Antibody Fv mutations against a bacterial PRC-barrel domain-containing protein

The surface this Fv covered on its target, a bacterial PRC-barrel domain-containing protein, was a largely hydrophobic patch of strands and loops, with a lysine in its midst and a short helix at one edge.

Target sequence: MRFCDLARKEVINVNDCKCLGNVRDLDFDECDGCIKALIVPGPAKWMGCMGREFEVFIPWCRIVKIGPDIILVDIDEKEAKHKVK

Starting Fv: VH: QVELVQSGAEVKKPGESLKISCKGSGYNLALSFTGWVRQAPGKGLEWMGEIFPALSYIEYSPSFQGQVTISADKSISTAYLQWSSLKASDTAMYYCARVDILSRSFDYWGQGTLVTVSS VL: DIALTQPASVSGSPGQSITISCTGTSSEFGDDVPVSWYQQHPGKAPKLMIYENSKRASGVSNRFSGSKSGNTASLTISGLQAEDEADYYCSSYSLLVNLTVFGGGTKLTVL

Predicted structure:
Amino acid sequence: MRFCDLARKEVINVNDCKCLGNVRDLDFDECDGCIKALIVPGPAKWMGCMGREFEVFIPWCRIVKIGPDIILVDIDEKEAKHKVK
Amino acid sequence: QVELVQSGAEVKKPGESLKISCKGSGYNLALSFTGWVRQAPGKGLEWMGEIFPALSYIEYSPSFQGQVTISADKSISTAYLQWSSLKASDTAMYYCARVDILSRSFDYWGQGTLVTVSS
Amino acid sequence: DIALTQPASVSGSPGQSITISCTGTSSEFGDDVPVSWYQQHPGKAPKLMIYENSKRASGVSNRFSGSKSGNTASLTISGLQAEDEADYYCSSYSLLVNLTVFGGGTKLTVL
């Protein structure tokens, strides 16, 4: 699977069925190259002109399904939000 | 008290339609995966597919794609498996089971529905 | 396609330990794919025994243990009892192809 195939899928939290958006970045383990997390950007401020306040960090083990059009995850959204520097 | 209760045994002829049910209680069926598993007489377990009703997300085994329809009615906490035209080879025990979201294991099973298709 | 191979039958005497193997293909089975094990007595629904390779389901005796190494998962039953006589199935799930597969099943006979 190419990253572009992954990135076009919508990420949906199974706990509330809320669409979190699309994957735009990955977090890797530098030692073994394994994917540690999918990263979904938070809402853009001022249409992206001022960047983003946070991003949603989805550990690989919290992925429930990778379907053709969606990625189902099981996360607590408040704990998954990481502030962007 | 998670419990899955299936509809009763069925005796059918080839070409007839059938819809069997699986009612879940003690949990929110709409926010859980419910899987369907076939067991032909004297044979092993075969995964047929699963449904997440709140999103109408349905996954089929390639072996059963286009041969059965999986559906659910959230208002009565019930999942369904249906055939538009039964074959004699559809004779089997059919189980529903809850799929645990994180472990992806079948942690609770219905009692099974025996479907017999004979001419 | 993922296929899980189990021996058709195993047997043991009361008090012995036995191991049931479940072997998959190396390209699709070995990495982060969790294995679960189910016990099925005749005429009954399957019962979850082991999940995530080695965790016991609630209410399952500590005589049942699971492990996975490479392409092979194992269910070990120690202190074999007559009530352990049943069919045993392994199962796995591939996140990348969204497939769940059961092994062919193993009939355990307690002699």

Numbering runs sequentially along each chain, without an antibody scheme, and binder residues are marked VH or VL. Every structure and verdict here came from computed predictions of the interface, and no affinity was measured.

In the starting model, target K65 formed a salt bridge with VH E50 and was flanked by VH F33, VH Y57, VL Y93 and VL L95. VH F52 and VH L55 covered target V14, I12 and C17, while CDR-H3 reached V14, R62, V64 and D74. Each mutant was made from the incumbent, the best design so far, and compared with it.

1. R to S at VH position 104 left predicted binding essentially unchanged. This CDR-H3 arginine had only grazed target V64, and serine made no lasting contact, so there was probably little to lose. The starting design remained the incumbent.

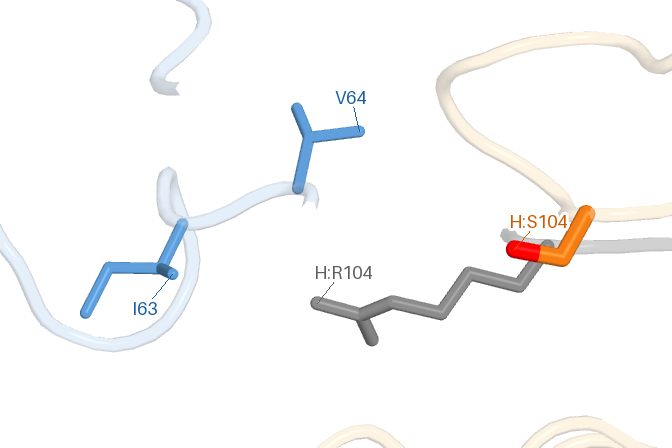
R to S at VH position 104 near target I63 and V64, with the old side chain gray, the new one orange and target residues blue. These views use one predicted model apiece and draw its polar contacts as dashes; some don't hold up in repeat predictions, and the text doesn't count them.

2. D to S at VL position 32, in CDR-L1, was predicted to be harmless but no help. Neither residue held a contact with the target. Elsewhere VH I101 lost its packing against target V14, at no evident cost. The mutation was not kept.

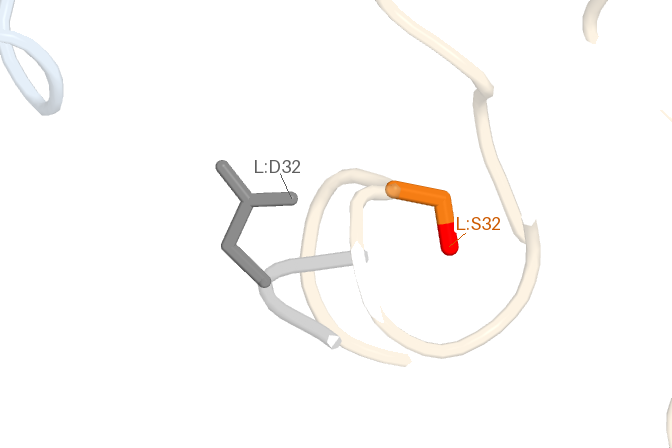
D to S at VL position 32, with the old binder laid onto the new pose and no target residue close enough to draw.

3. With R to H at VH position 104, predicted binding improved. Where arginine had merely brushed target V64, histidine packed against it and hydrogen bonded to its backbone, although VH F33 lost contact with that valine. A compact ring with polar nitrogens may fit where serine is too short and arginine too long and flexible. This mutant became the incumbent.

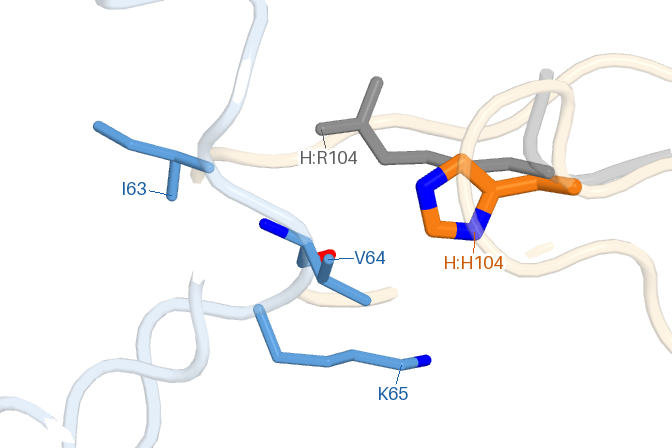
R to H at VH position 104, with target I63, V64 and K65.

4. F to I at VH position 52 was predicted to weaken binding greatly. The CDR-H2 phenylalanine had rested on target V14, and the isoleucine mutant could not be placed reliably on the target. Both residues are hydrophobic, which suggests that the ring's reach or flat shape mattered. Phenylalanine stayed.

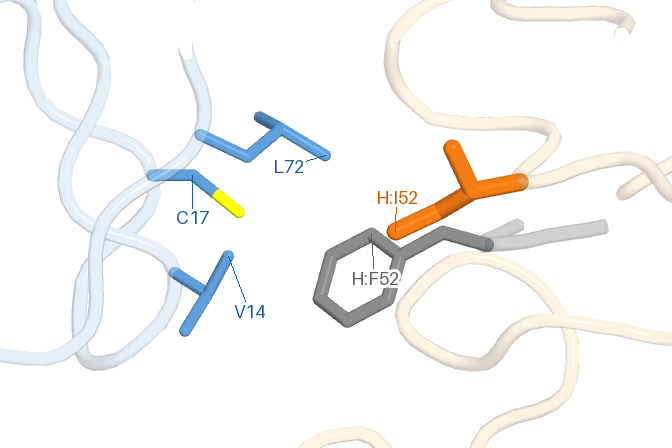
F to I at VH position 52, with target V14, C17 and L72.

5. L to Q at VH position 55, also in CDR-H2, reduced predicted binding and was dropped. Leucine had lain against the target strand residues I12 and C17. A polar amide plausibly suits that nonpolar spot less well, but the mutant gave no dependable pose in which to check.

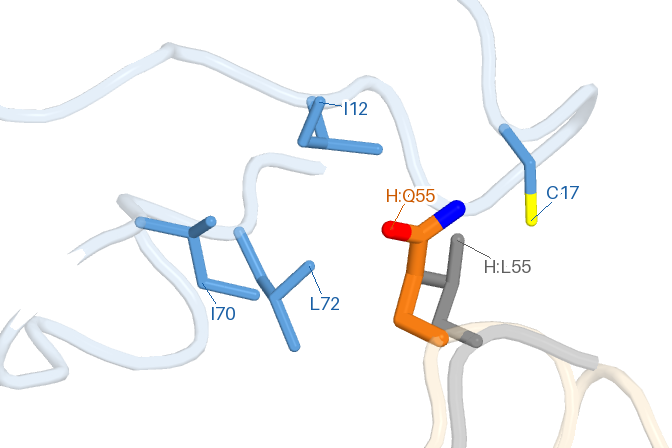
L to Q at VH position 55, with target I12, C17, I70 and L72.

6. The mutant with V to R at VL position 97 was predicted to bind more tightly and became the incumbent. Neither side chain at this CDR-L3 position touched the target consistently, so the contacts did not explain the gain. An effect on loop shape or longer-range electrostatics was possible.

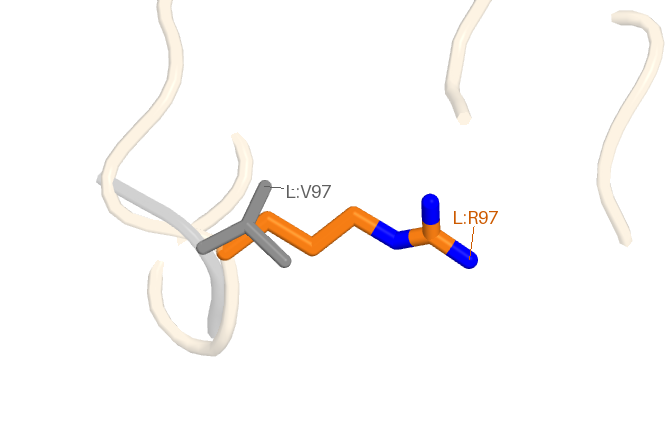
V to R at VL position 97, with no target residue near enough to show.

7. After F to L at VH position 33, predicted binding was sharply reduced. In the incumbent this CDR-H1 ring packed against target K65 and L72, whereas the mutant's binding position was uncertain. An aromatic face can support the hydrocarbon stem of a lysine, and the smaller leucine probably could not substitute. The incumbent stood.

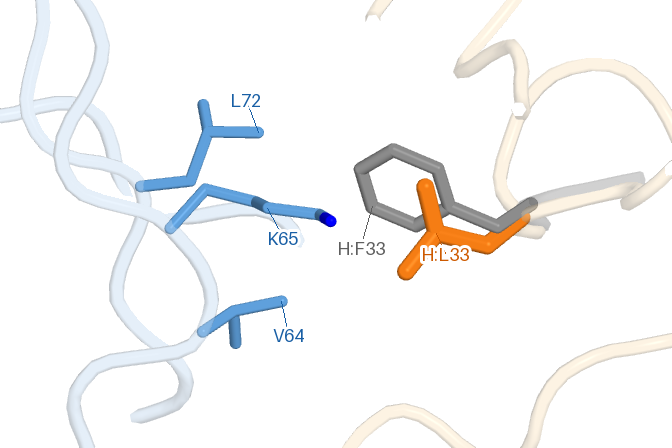
F to L at VH position 33, with target V64, K65 and L72.

8. L to M at VH position 102 made no appreciable difference to predicted binding. Methionine lay against target R62 and D74 just as leucine had, suggesting that this CDR-H3 position accepts either similarly sized nonpolar side chain. Leucine was retained.

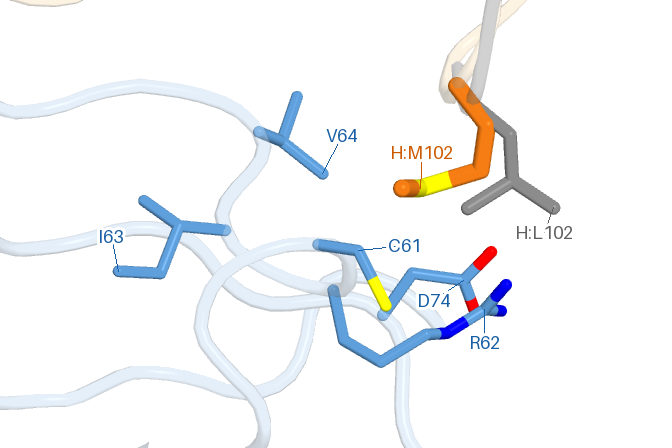
L to M at VH position 102, with target C61, R62, I63, V64 and D74.

9. Y to H at VH position 57 was predicted to be very harmful and was discarded. The CDR-H2 tyrosine had spanned target K65, I70 and L72, and no trustworthy pose emerged with histidine. Its smaller, more polar ring was probably a poor cover for those aliphatic surfaces.

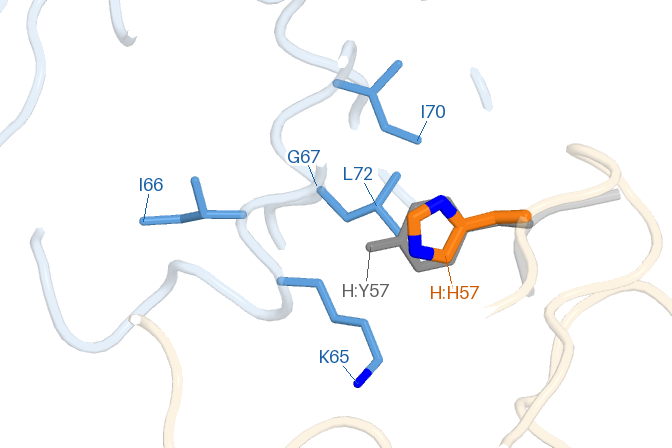
Y to H at VH position 57, with target K65, I66, G67, I70 and L72.

10. L to K at VH position 55 was predicted to weaken binding. Lysine still packed against target I12 and C17, and VH F33 even regained target V64, so lost contacts were not the explanation. As with glutamine, a polar end group beside a hydrophobic patch may have been costly. Leucine stayed.

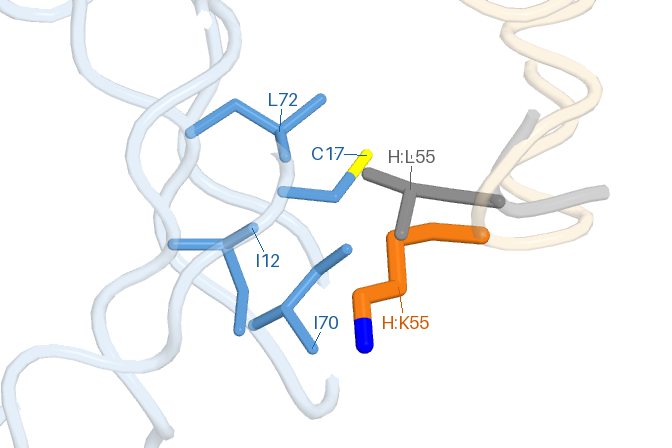
L to K at VH position 55, with target I12, C17, I70 and L72.

11. With F to L at VH position 52, the Fv was predicted to bind far more weakly, and the incumbent held. Replacing the ring that lay on target V14 again left no reliable model of the complex. Leucine and isoleucine branch differently yet fared alike, pointing to the missing aromatic ring as the likely problem.

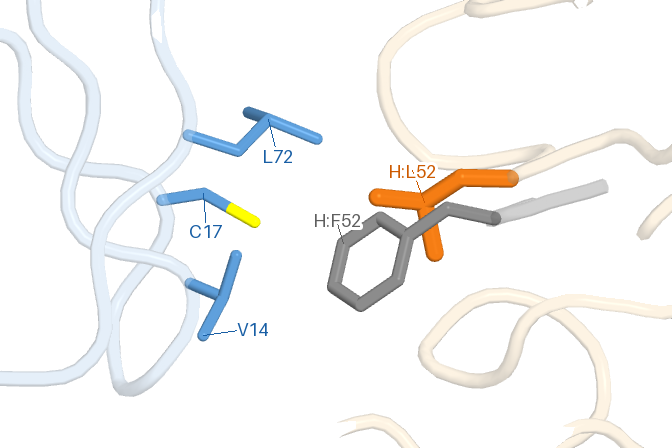
F to L at VH position 52, with target V14, C17 and L72.

12. L to F at VH position 29 was predicted to strengthen binding and was carried forward. Neither residue made steady contact with the target, leaving no direct explanation. This CDR-H1 position often faces into the antibody domain, so the larger ring may have supported the loop from beneath.

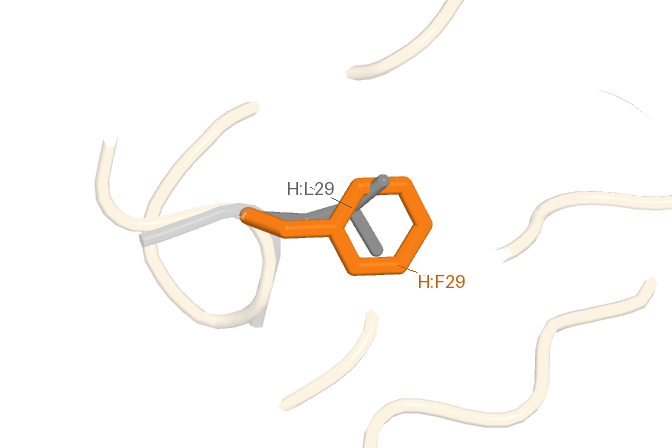
L to F at VH position 29, with no target residue close enough to draw.

13. Y to R at VH position 57 greatly reduced predicted binding. In the current incumbent, tyrosine touched target G67 as well as K65, I70 and L72, while the arginine mutant could not be positioned with confidence. Like histidine, arginine lacks tyrosine's broad hydrophobic ring, and its positive charge may also have been unwelcome beside target K65. Tyrosine was kept.

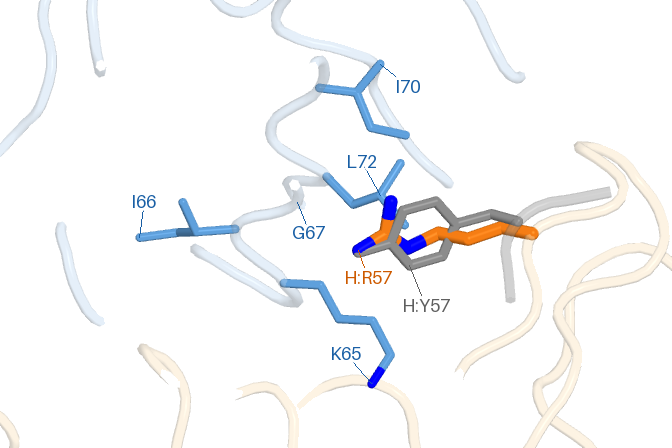
Y to R at VH position 57, with target K65, I66, G67, I70 and L72.

14. The mutant with L to V at VH position 55 was predicted to bind more weakly and was set aside. Leucine by now packed only against target C17. Valine kept that contact, but VH H104 lost its hydrogen bond to the target V64 backbone. Taken with glutamine and lysine, this suggested that leucine's length and shape mattered along with its hydrophobicity.

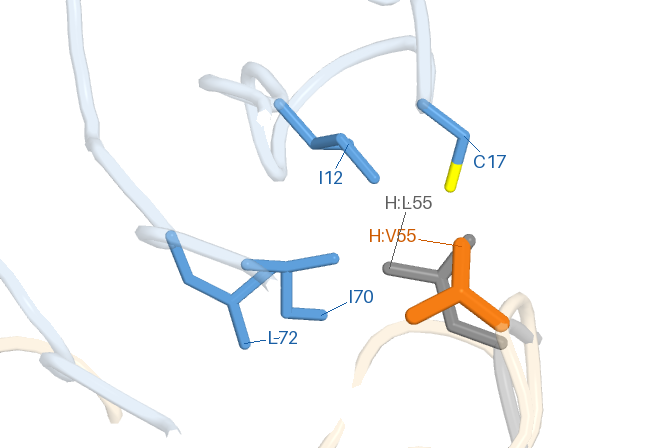
L to V at VH position 55, with target I12, C17, I70 and L72.

15. D to G at VH position 100 was predicted to be helpful, giving a new incumbent. This CDR-H3 position had no persistent target contact before or after, so the reason was unclear. Glycine removes a negative charge and allows more backbone conformations, either of which might have helped the loop settle.

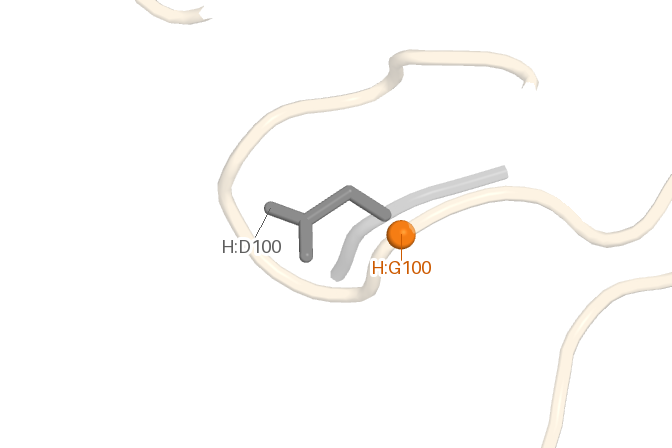
D to G at VH position 100, with no target residue near enough to show.

The best design overall combined L to F at VH position 29, D to G at VH position 100, R to H at VH position 104 and V to R at VL position 97. It was predicted to bind far more tightly than the start, with a confidently modelled interface.

Final Fv: VH: QVELVQSGAEVKKPGESLKISCKGSGYNFALSFTGWVRQAPGKGLEWMGEIFPALSYIEYSPSFQGQVTISADKSISTAYLQWSSLKASDTAMYYCARVGILSHSFDYWGQGTLVTVSS VL: DIALTQPASVSGSPGQSITISCTGTSSEFGDDVPVSWYQQHPGKAPKLMIYENSKRASGVSNRFSGSKSGNTASLTISGLQAEDEADYYCSSYSLLRNLTVFGGGTKLTVL

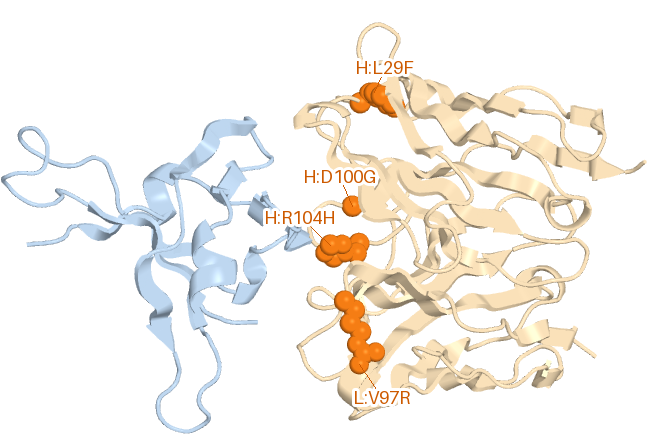
The whole final complex, with the target pale blue, the binder pale orange and side chains that differ from the start as orange spheres.

Against this target, the predictions favored surrounding K65 with rings and acids. In the final model VH F33, VH Y57, VH H104 and VL Y93 packed around it, while VH E50 and VH E59 supplied salt bridges. VH F52 and VH L55 covered target V14 and C17, and VH I101 and VH L102 both lay against target V64 and D74. VL L95 and VL L96 met target W60, and VL N98 hydrogen bonded to the target I66 backbone. Several of these residues, including both glutamates, were never mutated, so their importance rested on modelled contacts alone.

The strongest preferences were for phenylalanine at VH 33 and VH 52 and tyrosine at VH 57. Leucine was favored at VH 55, and either leucine or methionine served at VH 102. Histidine did best at VH 104, although the final model showed its packing on target V64 and K65 without the earlier hydrogen bond. Away from direct contact, the predictions also favored VH F29, VH G100 and VL R97. They argued against aliphatic replacements at VH 33 and VH 52, histidine or arginine at VH 57, and polar, charged or shorter side chains at VH 55.